# Fitting a nanobody to a class II aldolase/adducin domain protein

The nanobody covers a patch of helices and neighbouring loops, where nonpolar side chains lie among charged ones, on a class II aldolase/adducin N-terminal domain-containing protein from Agaricomycetes. All structures here are modelled, and every effect on binding is a prediction, not a measurement.

Target: MPSLPFTLTAGVRTSDKVYIAPSGVQKERIQPTHIFVLPYPQSLTPDNDRRFLRRPTATLKESACTPLFWNAFDLRSAGSCIHTHSQNAVLATLLWTGPVFKISHQMIKGVRIGGTGQALSYLDTLEVPIIENTPNEEDLKDSMAEAMIKYPAAAGVLVRCHGVYVWGNDWEKAKTQTECLDYLFEIAVKMKLAGLPVLQGENAVTA

Starting nanobody: QVQLQESGGGLVQAGGSLRLSCAASGNSEDLAWIGWYRQAPGKEREFVAAININGKTYYADSVKGRFTISRDNAKNTVYLQMNSLKPEDTAVYYCASISVNYWGQGTQVTVSS

Predicted structure:
């Protein structure tokens, strides 16, 4: 059921390949013939031409999110990374003006430490770093990597007034984690707007 | 699975130097990114430096120019060279595999004034 009120863009990795959706094709209409296949590992830098095992056509381009998906593959050994422009994620980045979103909530148990590890405890505080947006998506690569390194327990990275990147061990786990984080962003936004404390005991020491 | 063992901590006077070592074992994917983090009493754990298998590095602003992270892939060992040490560098230093969020036991560094 596509019950989410927003669209997703994703990359999927196996041990030696990455599958990337095209840009400019409506997500719900992507066909297998539209998918880019790249060997993995490979270094994605502006100085090197990307290597492809499969390119659909010369008129399609791979998602601009590709270097950011590579961060999840390289830094977390993730099997999938999802990007979305969820309204809840965007609002969270506007209400939390600093470099990190934090919440204490019983439902954080649906989030894996680092996105791929064991589940968080209900006594933990969930932290999601917020990086600043750039005009070109590919320019987020280094700031996202730095945030993932600074916050090794983070399962996603928020982008100011833009959206969120979320990863997991495979496509289904990444999607479930995206839904869990979206729920948490939504409840956090609603609590903050209602004047309710988002952290247990105001920056609780039990975290 | 991943194993990480820190060594090299100790007591040093301000302005001095110390080198931490992190002996690592595990598959290459799990050891691709190794970082150092530190936690001072009463403070949250903070990032210090990280290095990947190809030698790319990141540093916290507070340590840039004073600390150098390096790795010897033949020995599976990551080093943190700490120069111009300050009392505020006093902390337990942890080595971690960023890829799998696995942490060593930590080594105490104490910088006396």
């Amino acid at each position: 059921m596509p019950s989410l009120p927003f669209t997703l863009t994703a990359g999927v990795r196996t041990s030696d390949k990455v599958y990337i959706a095209p840009s400019g094709v409506q997500k719900e209409r992507i066909q297998p013939t539209h998918i880019f296949v790249l060997p993995y590992p490979q270094s994605l830098t502006p100085d090197n031409d990307r290597r492809f095992l499969r390119r659909p056509t010369a008129t399609l381009k791979e998602s601009a999110c590709t270097p950011l998906f590579w961060n999840a593959f390289d830094l977390r050994s993730a099997g999938s990374c999802i990007h979305t422009h969820s309204q809840n994620a965007v609002l969270a980045t506007l209400l939390w003006t600093g470099p990190v979103f934090k919440i204490s909530h019983q439902m954080i148990k649906g989030v894996r430490i680092g996105g791929t590890g064991q589940a968080l405890s209900y006594l933990d505080t969930l932290e999601v770093p917020i990086i600043e947006n750039t005009p070109n998506e590919e320019d987020l690569k280094d700031s996202m990597a730095e945030a993932m390194i600074k916050y090794p327990a983070a399962a996603g990275v928020l982008v100011r007034c833009h959206g969120v990147y979320v990863w997991g061990n495979d496509w289904e786990k990444a999607k479930t984690q995206t839904e869990c984080l979206d729920y948490l962003f939504e409840i956090a936004v609603k609590m903050k707007l209602a004047g309710l404390p988002v952290l247990q005991g105001e920056n609780a020491v039990t975290a | 699975q991943v194993q990480l063992q820190e060594s090299g901590g100790g007591l040093v006077q301000a302005g001095g130097s110390l080198r931490l070592s992190c002996a690592a074992s595990g598959n290459s994917e799990d050891l691709a990114w190794i970082g150092w983090y530190r936690q001072a009493p009463g403070k949250e754990r903070e990032f210090v430096a990280a290095i990947n298998i190809n030698g790319k590095t990141y540093y916290a602003d507070s340590v840039k120019g004073r600390f150098t992270i390096s790795r010897d892939n033949a020995k599976n060992t990551v080093y943190l060279q700490m120069n111009s040490l300050k009392p505020e560098d006093t902390a337990v230093y942890y080595c971690a595999s960023i890829s799998v969020n696995y942490w060593g036991q930590g080594t105490q560094v104490t910088v006396s004034s």

Numbering runs sequentially along each chain, without an antibody scheme. Initially, binder W33, F47, A50, Y58 and I98 gather around target I149, whose backbone hydrogen-bonds to binder Y37. Each round alters the best design so far.

## Round 1

The changes are I53W in CDR2 and S99N and N101I in CDR3. I53 has no steady contact, S99 makes a backbone hydrogen bond with target L75, and N101 rests on target I113.

By the model, the variant is far more likely to bind, and all three changes are kept. N99 hydrogen-bonds to the backbone of target D74, I101 meets target R76 and P152, and W53 finds no steady partner. The asparagine amide may suit that exposed backbone, but its contribution is not isolated.

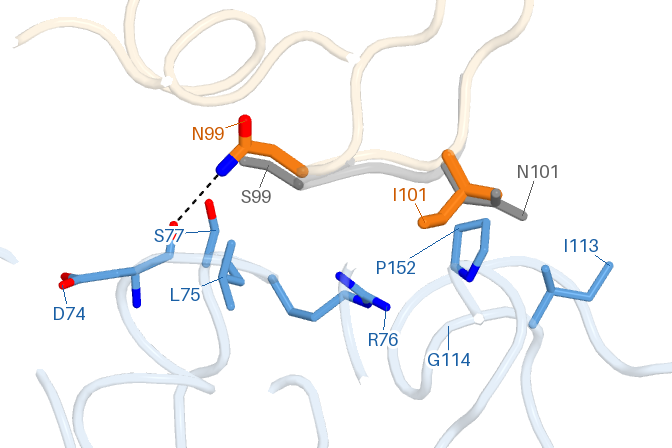
S99N and N101I near target D74, R76 and P152, with old side chains gray, new ones orange and target residues blue. The close-ups each come from a single predicted structure, whose polar contacts are dashed; the text follows the consensus of the predictions, so the two can differ.

## Round 2

A50L, Y58F, I98P and I101T come together. In CDR2, A50 grazes target I149 and Y58 lies against target E146 and I149. In CDR3, I98 contacts target I149 and I101 target R76 and P152.

Predicted binding becomes far less likely. The pose shifts, moving L50 and F58 toward target L75, and P98 and T101 toward target I113. Binder W33 also loses I149, suggesting that the nonpolar cluster has come apart.

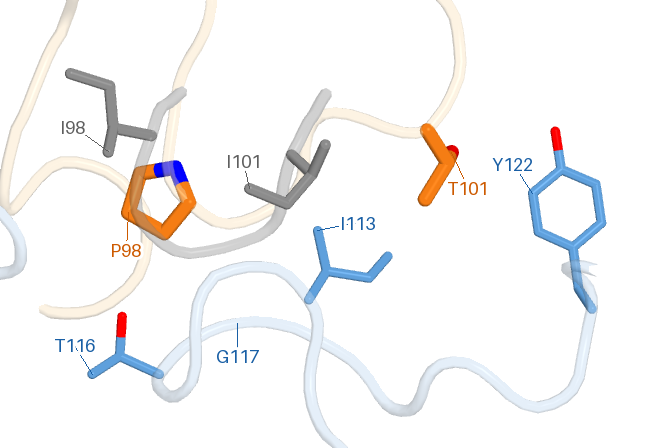
I101T and I98P near target I113 and T116, with the designs superimposed.

## Round 3

K56R, Y58D and N99Y alter CDR2's salt bridge to target D142, the ring on target E146 and I149, and the hydrogen bond to target D74.

The model rates binding far less likely and finds no reliable pose. One possible cause is that D58 brings negative charge toward acidic E146.

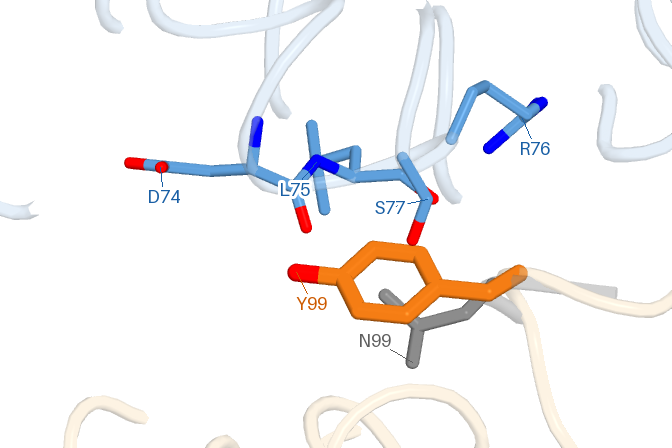
N99Y beside target D74 and L75, with the designs superimposed.

## Round 4

This round combines W33Q, A50F, K56R and I101L. W33, in CDR1, covers target L75 and I149, and A50 brushes I149. K56 pairs with target D142, while I101 contacts target R76 and P152.

The variant is far less likely to bind, by the model, and its placement is uncertain. Glutamine offers less nonpolar surface than tryptophan, and phenylalanine may crowd position 50.

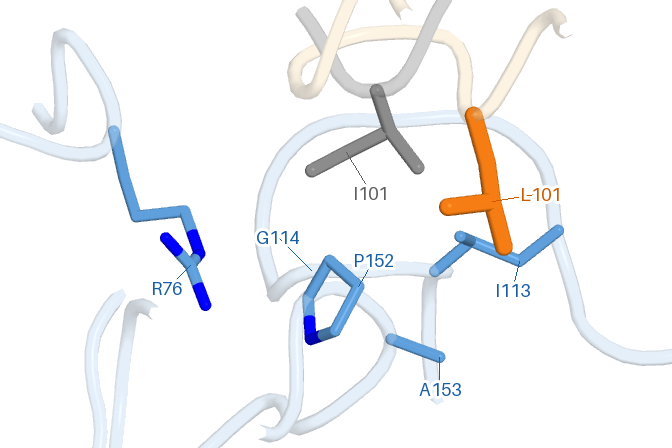
I101L near target R76, I113 and P152.

## Round 5

I98Q and N99Y replace the CDR3 residues contacting target I149 and the backbone of target D74.

Binding is far less likely in the model. The nanobody docks differently, with Q98 skimming target residues including R76 and I113, and Y99 on target G117. Losing both original contacts probably unseats the loop.

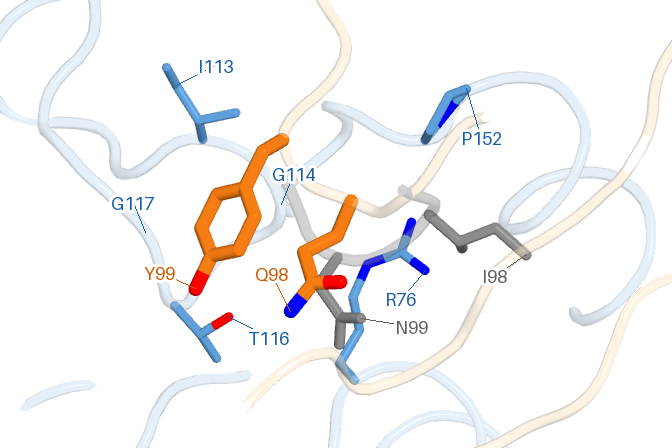
I98Q and N99Y near target R76, I113 and G117, with the designs superimposed.

## Round 6

E29D shortens a CDR1 residue that grazes target R13 and S77, and Y58S removes the ring from target E146 and I149.

The pair makes modelled binding far less likely. Neither new residue holds a steady contact, the pose shifts, and binder K56 loses target D142. Serine is probably too small to cover this helix face.

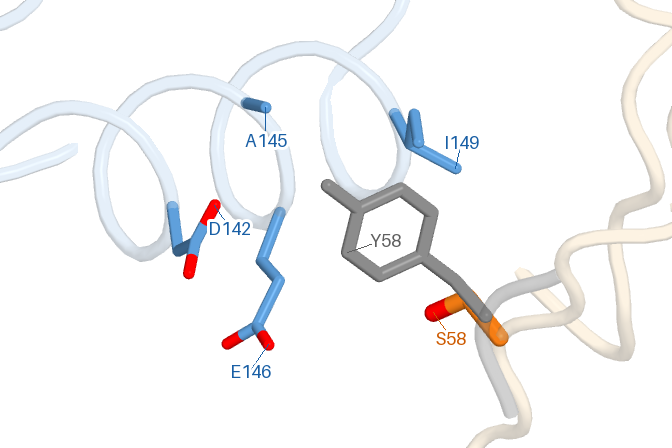
Y58S beside target D142, E146 and I149.

## Round 7

K56Y, I98R and I101F replace the partners of target D142, I149, and R76 with P152, respectively.

By the model, this design is far less likely to bind, and no dependable pose emerges. Tyrosine cannot form the salt bridge, and arginine may fit poorly against nonpolar I149.

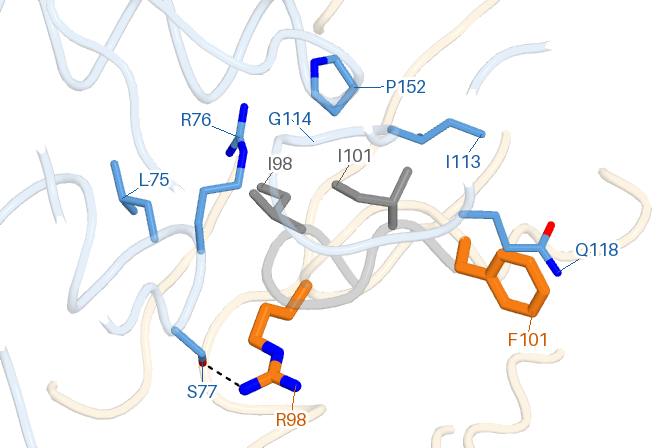
I101F and I98R near target L75, R76 and P152.

## Round 8

K56Q alters the partner of target D142. I98T, N99Y and I101P alter CDR3 where it meets target I149, D74, R76 and P152.

The predicted chance of binding falls sharply, and the pose is unresolved. Proline may constrain the loop, but any of the changes could be responsible.

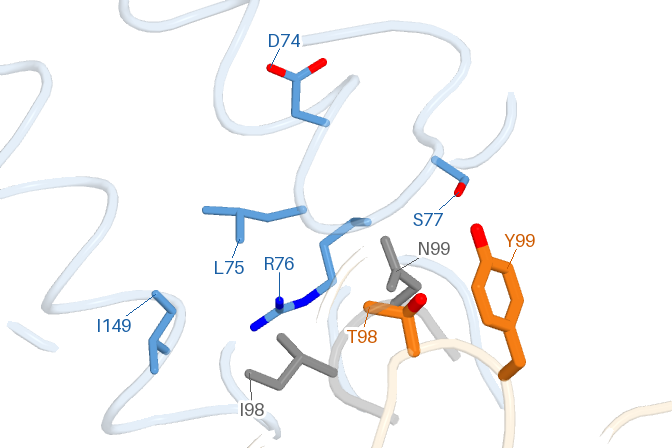
N99Y and I98T near target D74 and I149, with the designs superimposed.

## Round 9

W33L shrinks the side chain on target L75 and I149, while N99W enlarges the one bonded to target D74.

The model finds binding far less likely and cannot place the nanobody with confidence. A tryptophan at 99 seemingly cannot compensate for removing the one at 33.

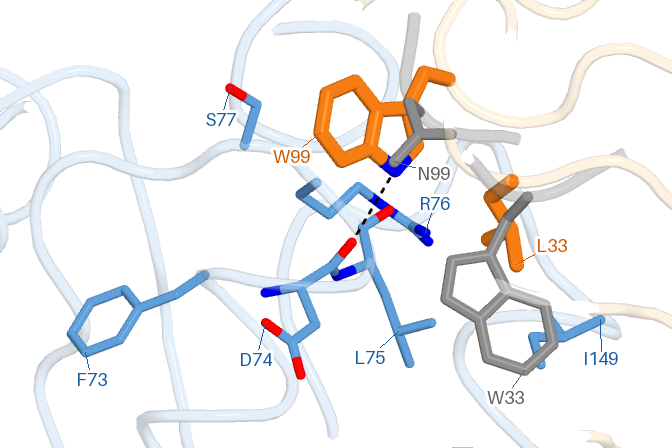
N99W and W33L near target D74, L75 and I149.

## Round 10

Y58V and N99I put branched nonpolar residues in place of those contacting target E146, I149 and D74.

This variant is far less likely to bind, according to the model. V58 hardly reaches E146 and I149, and binder K56 loses its salt bridge. I99 meets target L75, and binder I101 gains target I113 and G114, apparently too little to offset the losses.

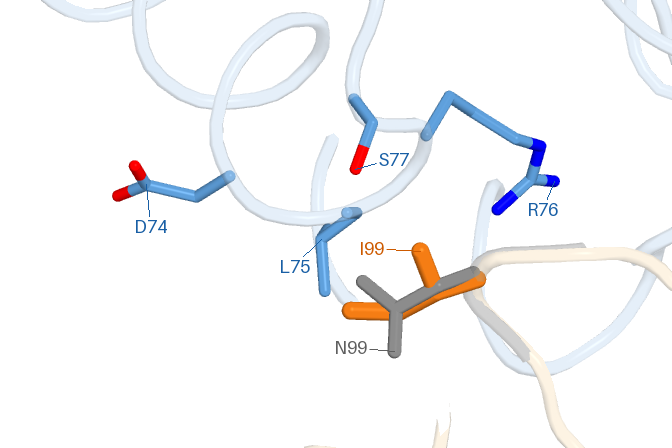
N99I beside target D74, L75 and R76.

## Round 11

A50V and I98V change residues touching target I149, the former only lightly. N99S restores the original serine in place of target D74's partner.

Binding is predicted to be far less likely, with no trustworthy pose. Even small size differences around I149 may matter, though the reversion could also contribute.

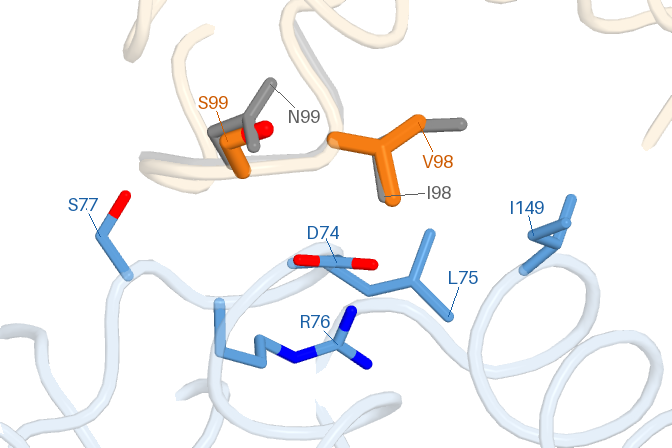
N99S and I98V near target D74, L75 and I149.

## Round 12

A32P in CDR1 and N54D in CDR2 alter residues without steady contacts. Alongside them, W33Y and N99S alter the partners of target L75, I149 and D74.

The combination is far less likely to bind, by the model. With no reliable pose, contacts cannot explain why, although proline might distort CDR1.

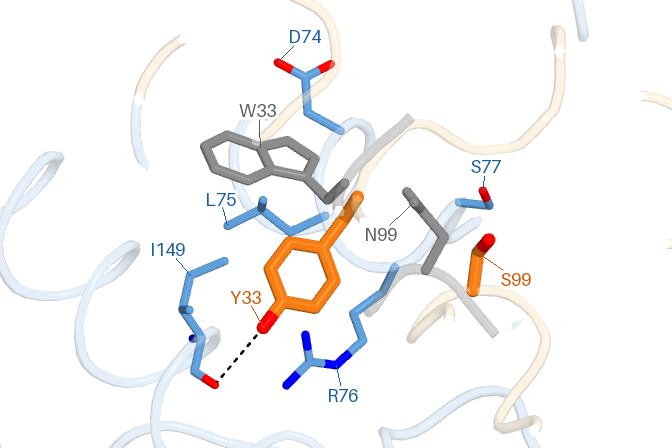
N99S and W33Y near target D74, L75 and I149.

## Round 13

The changes are E29G, Y59F, I98V and N99A. E29 brushes target R13 and S77, and CDR2's Y59 brushes target E146. I98 and N99 contact target I149 and D74.

The model judges binding far less likely and leaves the pose uncertain. Every side chain gets smaller, which may leave too little to hold the target.

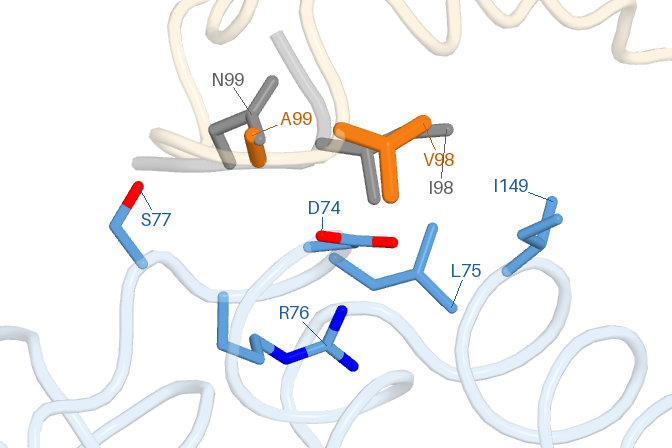
N99A and I98V near target D74, S77 and I149.

## Round 14

W33N replaces the ring on target L75 and I149, and K56R changes the positive group paired with target D142.

Modelled binding is far less likely. N33 hydrogen-bonds to the backbone of target D74 and L75 but no longer covers I149. R56 keeps the salt bridge yet approaches target K141, a like charge, and binder Y58 loses target E146. The added hydrogen bonding apparently cannot make up for these costs.

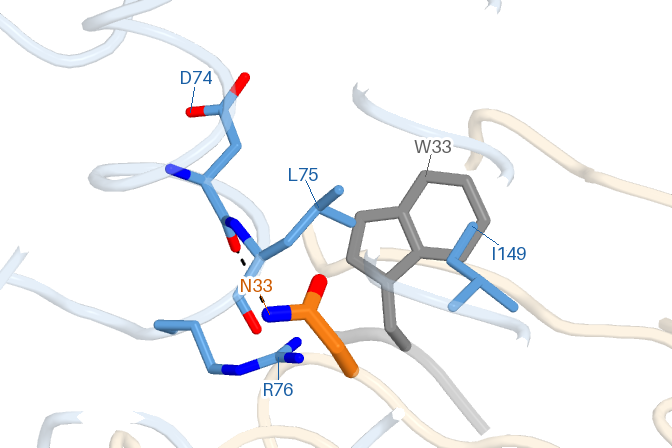
W33N beside target D74, L75 and I149.

## Round 15

V100I enlarges a CDR3 residue with no steady contact. I101N restores the original asparagine where isoleucine meets target R76 and P152.

The variant is far more likely to bind, by the model, and both changes carry forward. N101 contacts target I113, P152 and A153. Binder N99 gains a hydrogen bond to target S77 and binder E29 a salt bridge to target R13, although K56 loses its own. I100 has no steady target contact, so any benefit from it may come through loop shape.

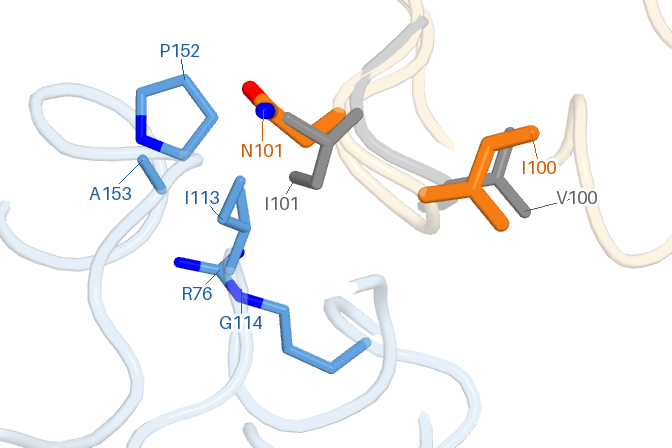
I101N and V100I near target I113, P152 and A153.

## Round 16

E29S replaces the residue that pairs with target R13 and rests on target S77. L31F in CDR1 and N54D alter residues without steady contacts.

By the model, binding is less likely. S29 and F31 hold no steady contact, and D54 only grazes target S43. Binder N99 loses its bond to target D74, and N101 leaves target I113 and P152. Those losses, or the missing salt bridge, may explain the decline.

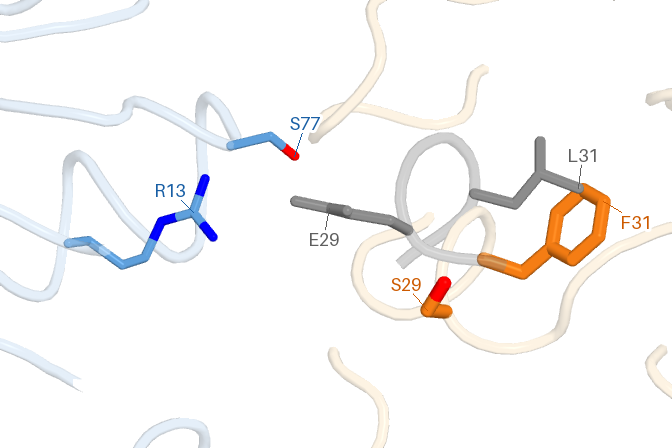
E29S and L31F near target R13 and S77.

## Round 17

I98Y, N99Q and N101V rework CDR3. I98 contacts target I149, N99 bonds to target D74 and S77, and N101 meets target I113, P152 and A153.

The model makes this design far less likely to bind. The pose shifts: Y98 bonds to the backbone of target R76, Q99 only skims target G117, and V101 keeps P152 and A153. The larger residues at 98 and 99 probably do not fit the earlier arrangement.

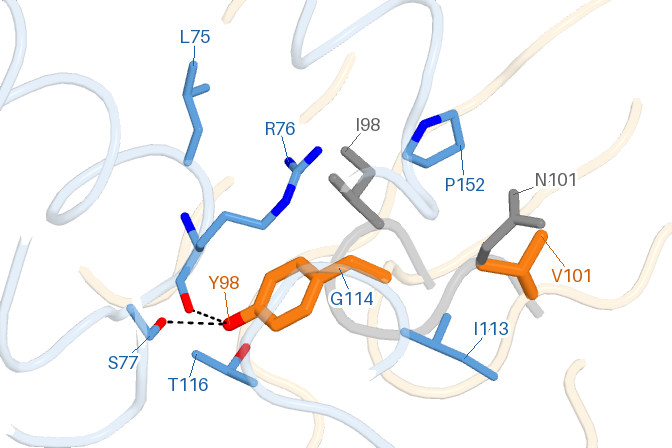
I98Y and N101V near target R76, G114 and P152, with the designs superimposed.

## Round 18

S28P, A32I and I34M in CDR1 join N54D in CDR2. None of the old residues touches the target steadily.

The design is more likely to bind, by the model, and all four changes stay. I32 and binder W33 now lie against target D74, and D54 hydrogen-bonds to target S43, while P28 and M34 have no steady contacts. Binder K56 and Y58 both engage target D142, although E29 releases target R13 and S77, and Y37 leaves target P152. Broader coverage may explain the gain, but N54D also appears in rejected variants, so its value is uncertain.

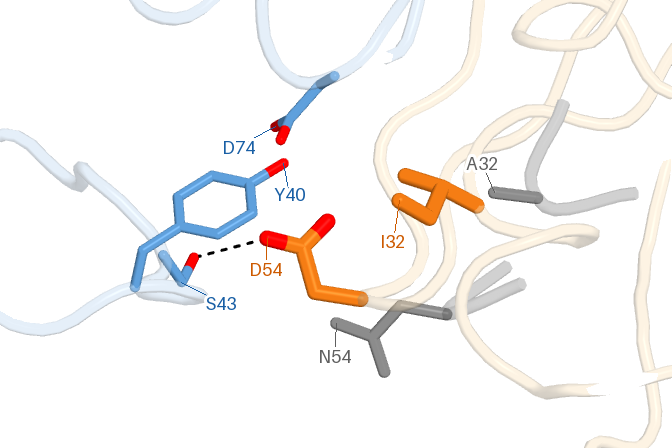
A32I and N54D near target Y40, S43 and D74.

## The resulting design

The best design overall comes from round 18 and carries S28P, A32I, I34M, I53W, N54D, S99N and V100I. The model places it confidently and rates it far more likely to bind than the start.

Final nanobody: QVQLQESGGGLVQAGGSLRLSCAASGNPEDLIWMGWYRQAPGKEREFVAAINWDGKTYYADSVKGRFTISRDNAKNTVYLQMNSLKPEDTAVYYCASININYWGQGTQVTVSS

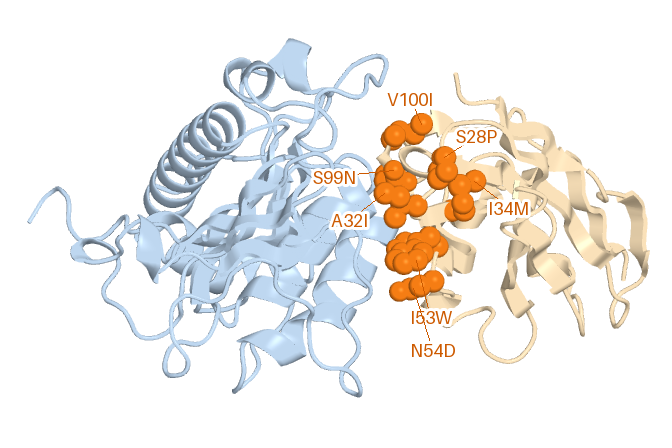
The final complex, with the target pale blue, the binder pale orange and side chains that differ from the start as orange spheres.

## What the predictions favor

The predictions favor a close nonpolar fit around target I149: aromatic binder residues at 33, 47 and 58, small A50 and branched I98. Binder Y37 bonds to the I149 backbone, and W103 covers target P152.

Around this core, they favor lysine at binder position 56 and a tyrosine hydroxyl at 58 facing target D142, and asparagine at 99 beside target L75, R76 and S77. At the edge, binder I32 covers target D74, while W53 and D54 meet target S43.

Because changes come in groups, individual effects remain inferences. Still, the predictions argue against shrinking W33 or Y58, enlarging A50, replacing K56 or I98, or putting bulky residues at 99, even when the replacement offers new contacts.